# Designing a minibinder against a bacterial CheW-like domain

The target, taken from a bacterial CheW-like domain-containing protein: MLVLNHFSGTRIVATPAALAEAVWPVDALALRTASDELLVFPQQHDVSLSDPHAIIIDDGSYLGGWVDESEGLRFLASHCEWEMPRKRPAFAQGAAAGLPIKLWLTDGRILFIVEAAFAADFLECWHE

The starting binder, 70 residues long: PSLRFNLDDDEDIDDQVERYQDFAEELIEEYGTEKEAVEQLIEIAQKVAKGNQDVMRYLLKFIYRLLEAQ

The site is a set of target strands and their adjoining loops. Its centre is hydrophobic, formed by target Val13, Ile55 and Ile57, and its polar rim includes target Arg11, Asp36, Glu37, Asp51, His53 and Glu115. The binder lays helix 3 across this surface, with helix 2 alongside.

Nothing here is measured: every structure and every effect on binding is a computed prediction. Each mutant is made from, and compared with, the best binder so far, called the working design. Replacements are always in the binder.

## Helices 2 and 3 over the target strands

The first mutant is R57D+I63Y. Binder Arg57 forms a salt bridge with target Glu37 and lies near the like-charged target Arg11, while binder Ile63 rests on target Ile55. The binder with R57D+I63Y is predicted to underperform the starting design by a wide margin. It has no reliable placement on the target. An aspartate may be repelled by the acidic rim and a tyrosine may be too bulky, but the two effects cannot be separated.

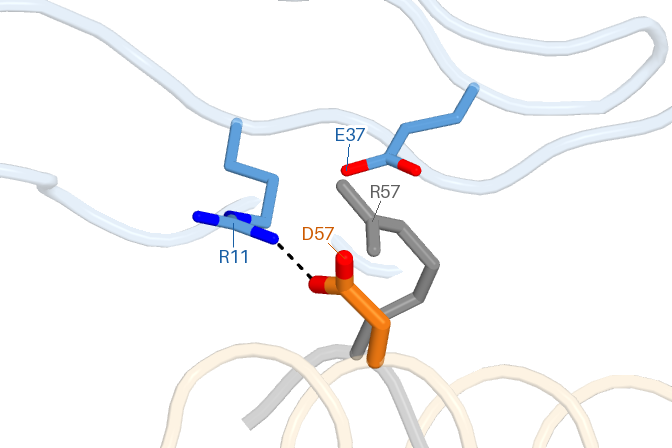
R57D beside target Arg11 and Glu37, with the old side chain gray, the new one orange and target residues blue. Each close-up shows one of several predicted models, with close polar atoms joined by dashes; the text goes by what most predictions agree on, which may be fewer bonds.

In I42K+K50R, the outgoing Ile42 of helix 2 leans on target Ile57, and binder Lys50, in a loop, has no lasting target contact. The prediction for I42K+K50R: a far better binder, which becomes the working design. Binder Lys42 lies along target Ile55 and Ile57 and hydrogen-bonds to the backbone of target Ile56, while binder Arg50 stays free. Binder Gln46 and Met56 now meet target Ile57, and binder Tyr64 reaches target Ala54, although the bridge to target Glu37 is lost. Lysine plausibly suits this strand because its carbon chain covers hydrophobic side chains while its amine reaches a backbone carbonyl. Still, the gain belongs to the pair.

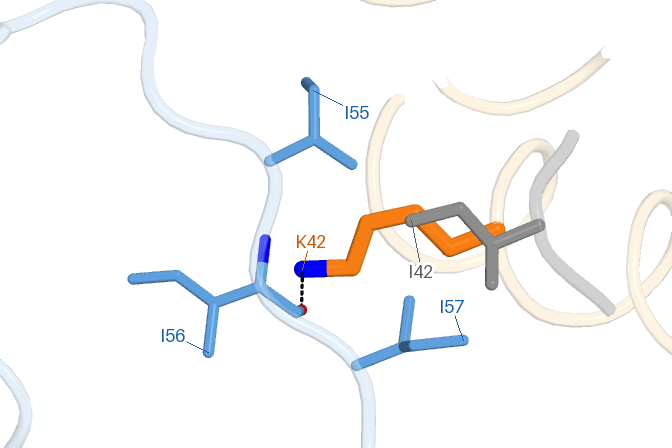
I42K with target Ile55, Ile56 and Ile57.

K42F+Y64I replaces that lysine together with binder Tyr64, which touches target Val13, Asp51, His53, Ala54 and Ile55 and hydrogen-bonds to the aspartate. Following K42F+Y64I, the binder is expected to bind much more weakly. It sits differently, and neither new side chain keeps a steady hold on the target. Neither can donate a hydrogen bond, which suggests that hydrophobicity alone is not enough in at least one of these places.

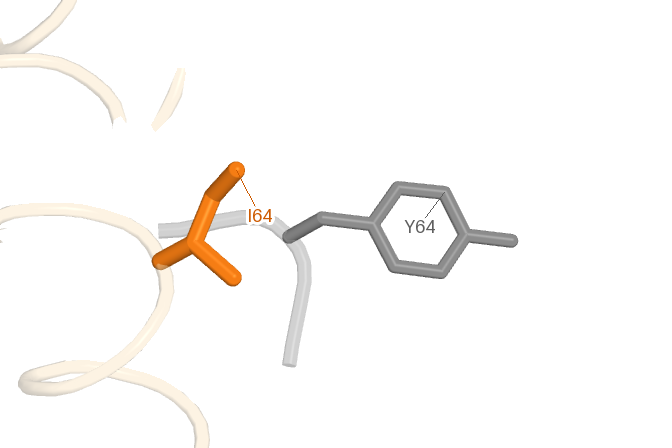
Y64I, with the old binder laid onto the new pose and no target residue near enough to draw.

## The loop before helix 3

G51T replaces a binder loop glycine that only grazes target Glu115. Carrying G51T, the binder is predicted to be far weaker than the working design. No dependable pose emerges. So slight a contact does not explain the loss; perhaps the loop needs a backbone shape that glycine adopts easily and a β-branched threonine resists.

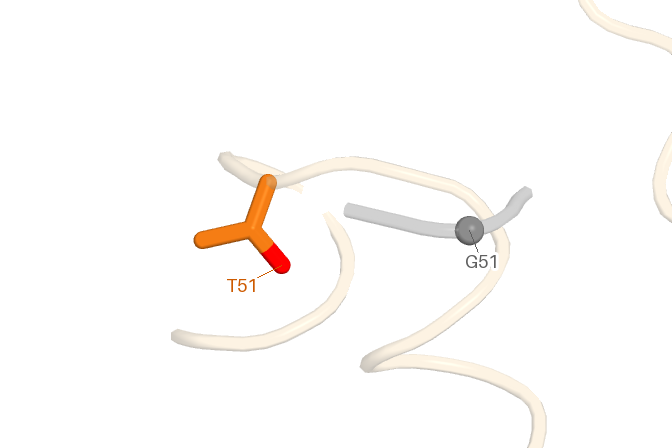
G51T laid onto the earlier design's pose, with no target residue near enough to draw.

## Along the face of helix 3

I63V removes one carbon from binder Ile63, which sits against target Ile55. In the model, I63V weakens binding greatly. Valine only brushes the same target residue. Hydrophobic packing depends on close approach, so even this conservative replacement probably leaves a costly gap.

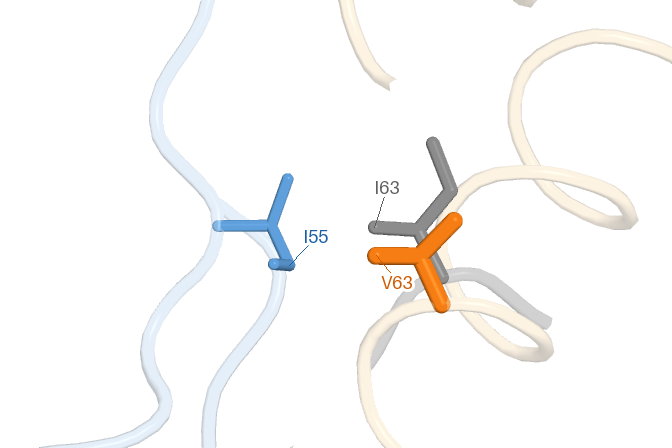
I63V with target Ile55.

Y64Q+E68F changes binder Tyr64, which spans target Val13, Ile55 and the loop around target Asp51, and binder Glu68, which lies against target His53. The binder with Y64Q+E68F is computed to fall far short of the working design. Its position on the target is uncertain. Glutamine can hydrogen-bond but lacks the ring's broad surface, a plausible cause, though the phenylalanine may also contribute.

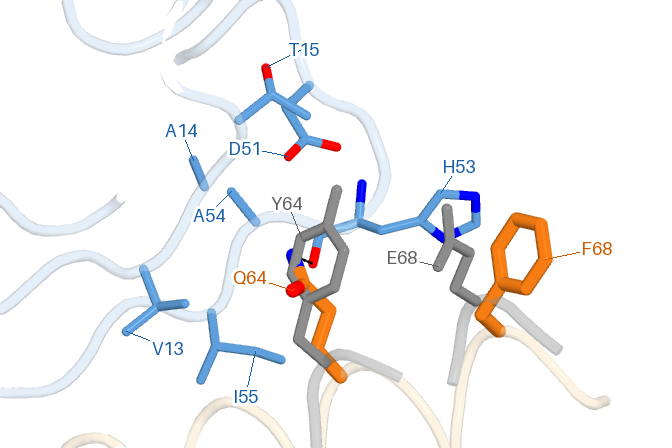
Y64Q+E68F with target Val13, Ala14, Thr15, Asp51, His53, Ala54 and Ile55.

M56L replaces binder Met56, a packing partner of target Ile57. The modelled result of M56L: a far worse binder. There is no trustworthy complex to inspect. Both residues are hydrophobic and similar in size, so shape is the likely issue: slender, flexible methionine may fit where branched leucine cannot.

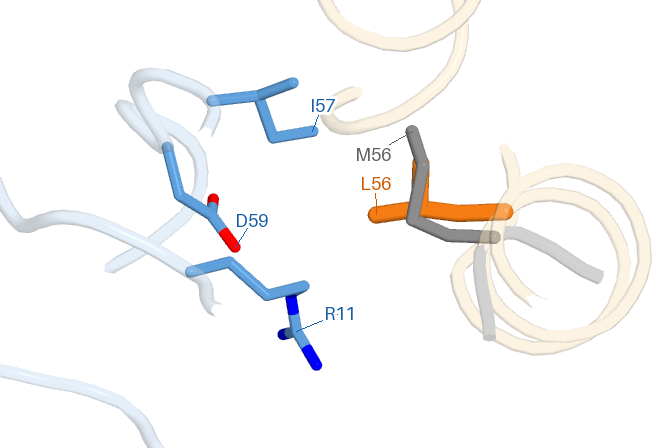
M56L with target Arg11, Ile57 and Asp59.

E68M changes binder Glu68 alone, at its contact with target His53. Following E68M, the binder is predicted to bind more weakly. Methionine still rests on the histidine, so the contacts do not explain the decline. A long hydrophobic side chain may simply be ill suited to this polar edge.

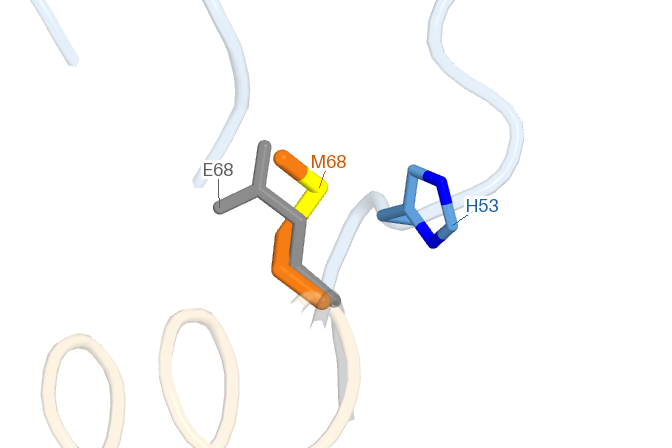
E68M with target His53.

R57H+Y64L replaces binder Arg57, which in the working design pairs with target Asp36, and binder Tyr64, with its broad packing and hydrogen bond to target Asp51. Carrying R57H+Y64L, the binder is expected to be much weaker than the working design. The model cannot place it with any certainty. Histidine is shorter than arginine and mostly neutral, and leucine has neither ring nor hydroxyl, so either could be responsible.

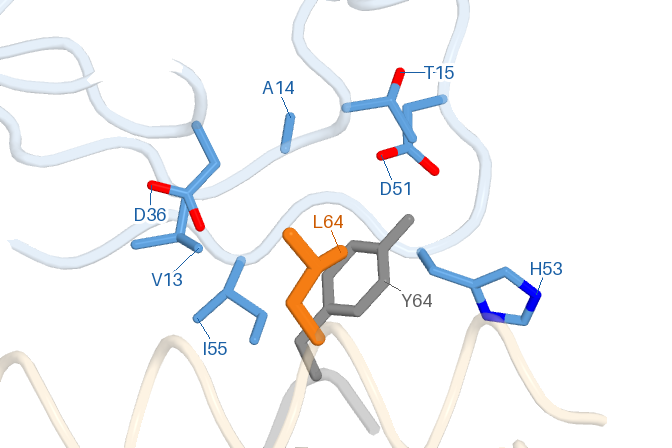
Y64L with target Val13, Ala14, Thr15, Asp36, Asp51, His53 and Ile55.

L67T alters binder Leu67, which lightly touches target His53 and Ile55. L67T is predicted to weaken binding sharply. A backbone hydrogen bond now links the threonine with target His53, and binder Lys61 meets target Val13. Binder Arg57 trades target Asp36 for Glu37 and approaches the positive target Arg11. These distant changes suggest that leucine helps to seat the whole helix, despite its slight direct contact.

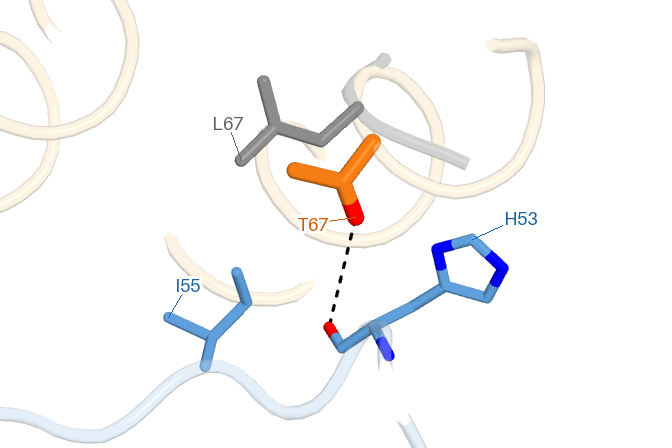
L67T with target His53 and Ile55.

K61P+E68L replaces binder Lys61, salt-bridged to target Asp36, and binder Glu68, beside target His53. The binder with K61P+E68L greatly underperforms the working design in the prediction. No credible pose is found. Proline removes the charge and tends to break helices, because its backbone nitrogen cannot donate a hydrogen bond. That makes it a natural suspect, but the leucine may carry a cost too, as methionine does there.

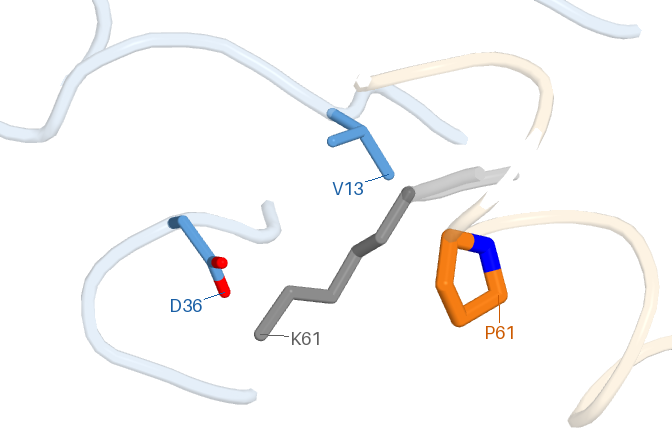
K61P laid onto the earlier design's pose, with target Val13 and Asp36.

E68A cuts binder Glu68, the neighbour of target His53, down to a methyl group. The computed outcome of E68A: essentially no change in binding, and the working design keeps its glutamate. Alanine still touches the histidine, and binder Arg57 adds a salt bridge to target Glu37. The charge at binder position 68 therefore seems dispensable, which implies that methionine's penalty comes from what it adds.

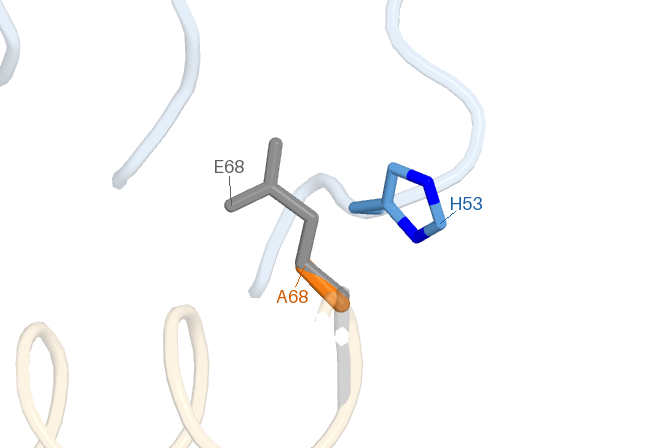
E68A with target His53.

I63T puts a smaller, polar residue where binder Ile63 meets target Ile55. Following I63T, the binder is modelled as binding more weakly. Threonine keeps that contact, binder Leu67 joins it, and binder Arg57 gains a bridge to target Glu37, but binder Tyr64 leaves target Ala54. Threonine and valine both lack isoleucine's extra reach, which may account for both losses. Why the polar one holds its contact and suffers less is unclear.

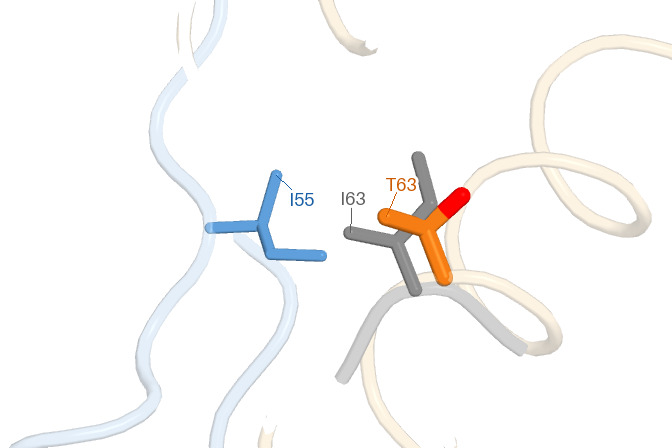
I63T with target Ile55.

## The start of helix 3 and the polar rim

Q53G removes the side chain of binder Gln53, which hydrogen-bonds to target Arg11, Ser61 and Tyr62 and lies against target Tyr62 and Glu115. Carrying Q53G, the binder is predicted to be stronger than the working design, and it takes over that role. The glycine backbone hydrogen-bonds to target Glu115, and binder Arg57 settles against target Ala34. Backbone amides in the first turn of a helix have no helical partners and suit a carboxylate, so removing the side chain may let the glutamate reach one. The lost hydrogen bonds may be worth little, since water competes for them.

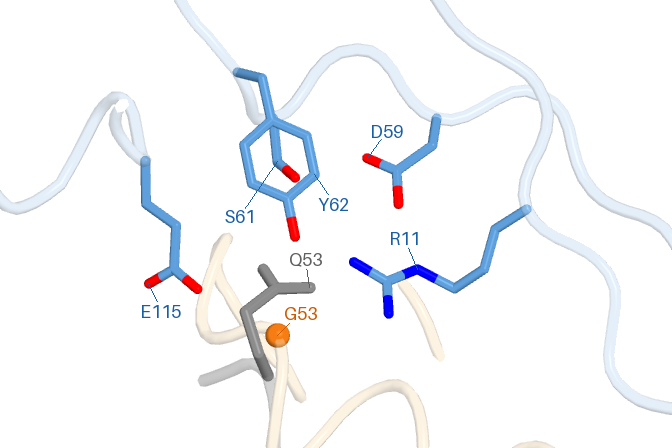
Q53G with target Arg11, Asp59, Ser61, Tyr62 and Glu115.

D54E+R57E changes binder Asp54, which has no regular target partner, and binder Arg57, which touches target Ala34 and Glu37 and bridges to target Asp36. D54E+R57E is expected to weaken binding severely. Binder Glu57 now faces the like charges of target Asp36 and Glu37, while binder Glu54 just skims target Glu115. New contacts from binder Gln46 to the backbone of target Asp58 and from binder Lys61 to target Val13 do not compensate. Repulsion is the likely cause and fits the earlier mutant containing R57D, although neither replacement is tested alone.

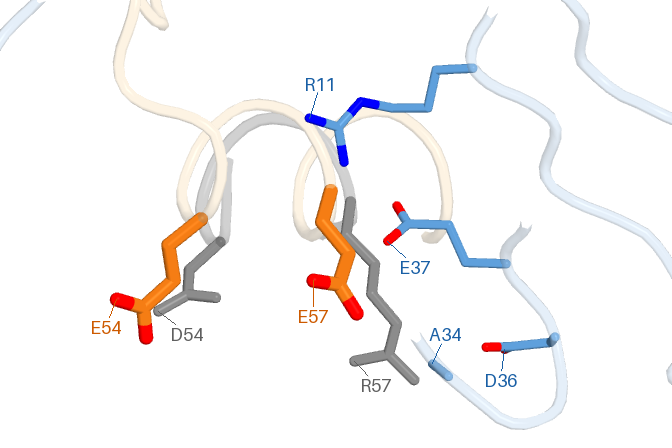
D54E+R57E with target Arg11, Ala34, Asp36 and Glu37.

## The binder's loops and helix 2

S2P replaces binder Ser2, a loop residue with no persistent target contact. The binder with S2P roughly matches the working design in predicted binding, and the replacement is not kept. Proline makes no steady contact either, and so near the chain's end it probably has little structure to disturb.

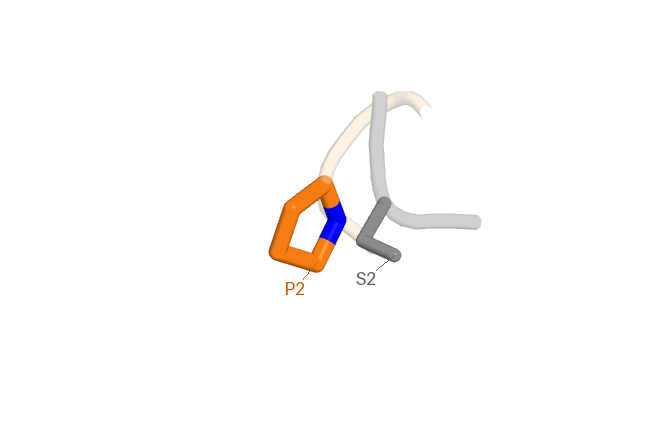
S2P, with no target residue near enough to draw.

S2P+L7V combines that replacement with one at binder Leu7, another loop residue without a stable target partner. The prediction for S2P+L7V: no appreciable change in binding, so the working design stands. Neither new residue engages the target, which probably explains the tolerance.

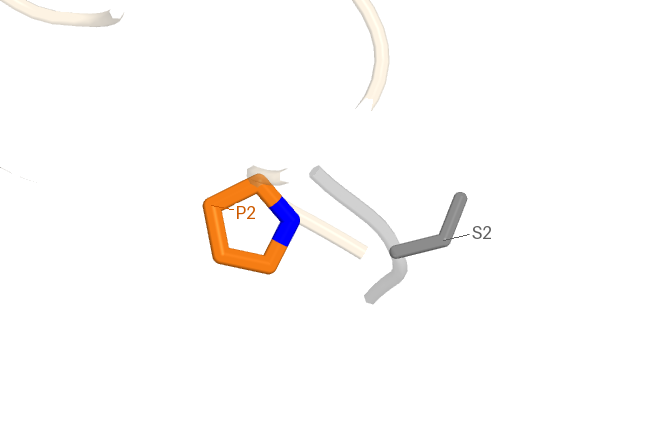
S2P, with the old binder laid onto the new pose and no target residue near enough to draw.

G51T now enters the design that carries Q53G, where binder Gly51 faintly touches target Ser61 and Glu115. Following G51T, this binder is computed to bind far more weakly. Threonine grazes target Ala117, and the hydrogen bonds from binder Gly53 to target Glu115 and from binder Lys42 to target Ile56 disappear. Binder Arg57 leaves target Ala34 and nears target Arg11, while binder Lys61 gains a bridge to target Glu37. A large loss in both backgrounds supports the idea that the loop needs glycine to position the helices on either side.

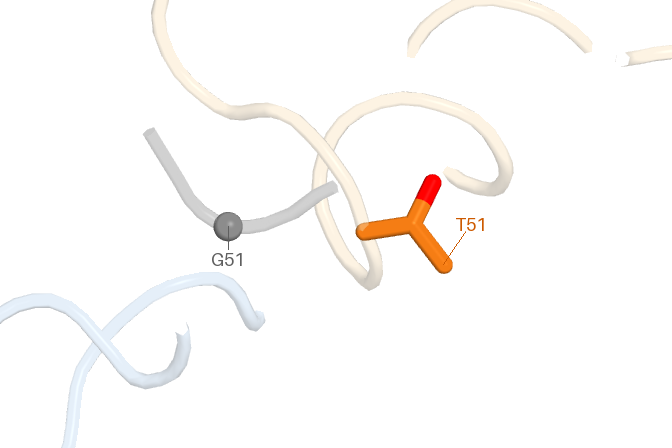
G51T, with the old binder laid onto the new pose and no target residue near enough to draw.

K42S shortens binder Lys42, which covers target Ile55 and Ile57 and bonds to the backbone of target Ile56. Carrying K42S, the binder is predicted to be much weaker than the working design. Serine retains only the contact with target Ile57. Binder Met56 also parts from target Ile57, and binder Leu60 from target Ile55. A polar group alone is apparently insufficient without the length to cross the strand.

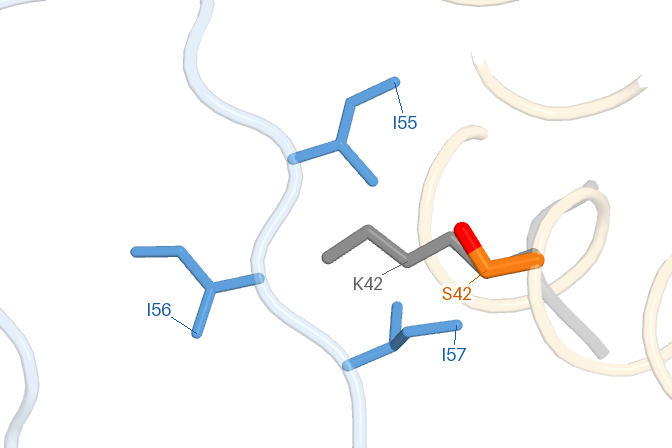
K42S with target Ile55, Ile56 and Ile57.

## The interface as a whole

The best design overall carries I42K+K50R+Q53G. It is predicted to bind far better than the starting binder, and its interface is modelled with confidence.

Its sequence: PSLRFNLDDDEDIDDQVERYQDFAEELIEEYGTEKEAVEQLKEIAQKVARGNGDVMRYLLKFIYRLLEAQ

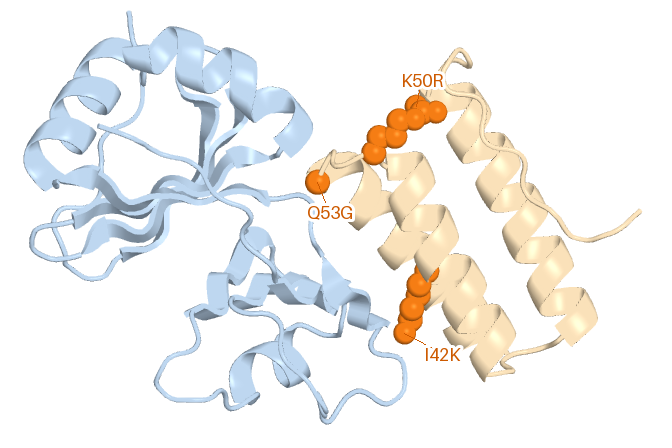
The whole final complex, with the target pale blue, the binder pale orange and the side chains that differ from the start as orange spheres.

The predictions favor closely fitted hydrophobic side chains over target Val13, Ile55 and Ile57. On the binder, that means methionine at 56 and isoleucine at 63, where even similar residues lose ground, and leucine over threonine at 67. Binder Leu60 and Gln46 share this surface but are never varied. At binder position 42 the preferred residue is lysine, long enough to cover the strand and able to bond to its backbone.

At the rim, the predictions favor keeping binder Tyr64 for its ring and its hydrogen bond to target Asp51, and the positive binder Arg57 and Lys61 opposite target Asp36 and Glu37, although the evidence for all three comes from double mutants. They also favor glycine at binder positions 51 and 53, probably to shape the loop and offer backbone to target Glu115. Binder position 68 accepts glutamate or alanine, and positions 2 and 7 tolerate the replacements tried. The predictions argue against acids facing the acidic rim, proline within helix 3, threonine at binder position 51, a large hydrophobic residue at 68, and shorter side chains at 42 or 63.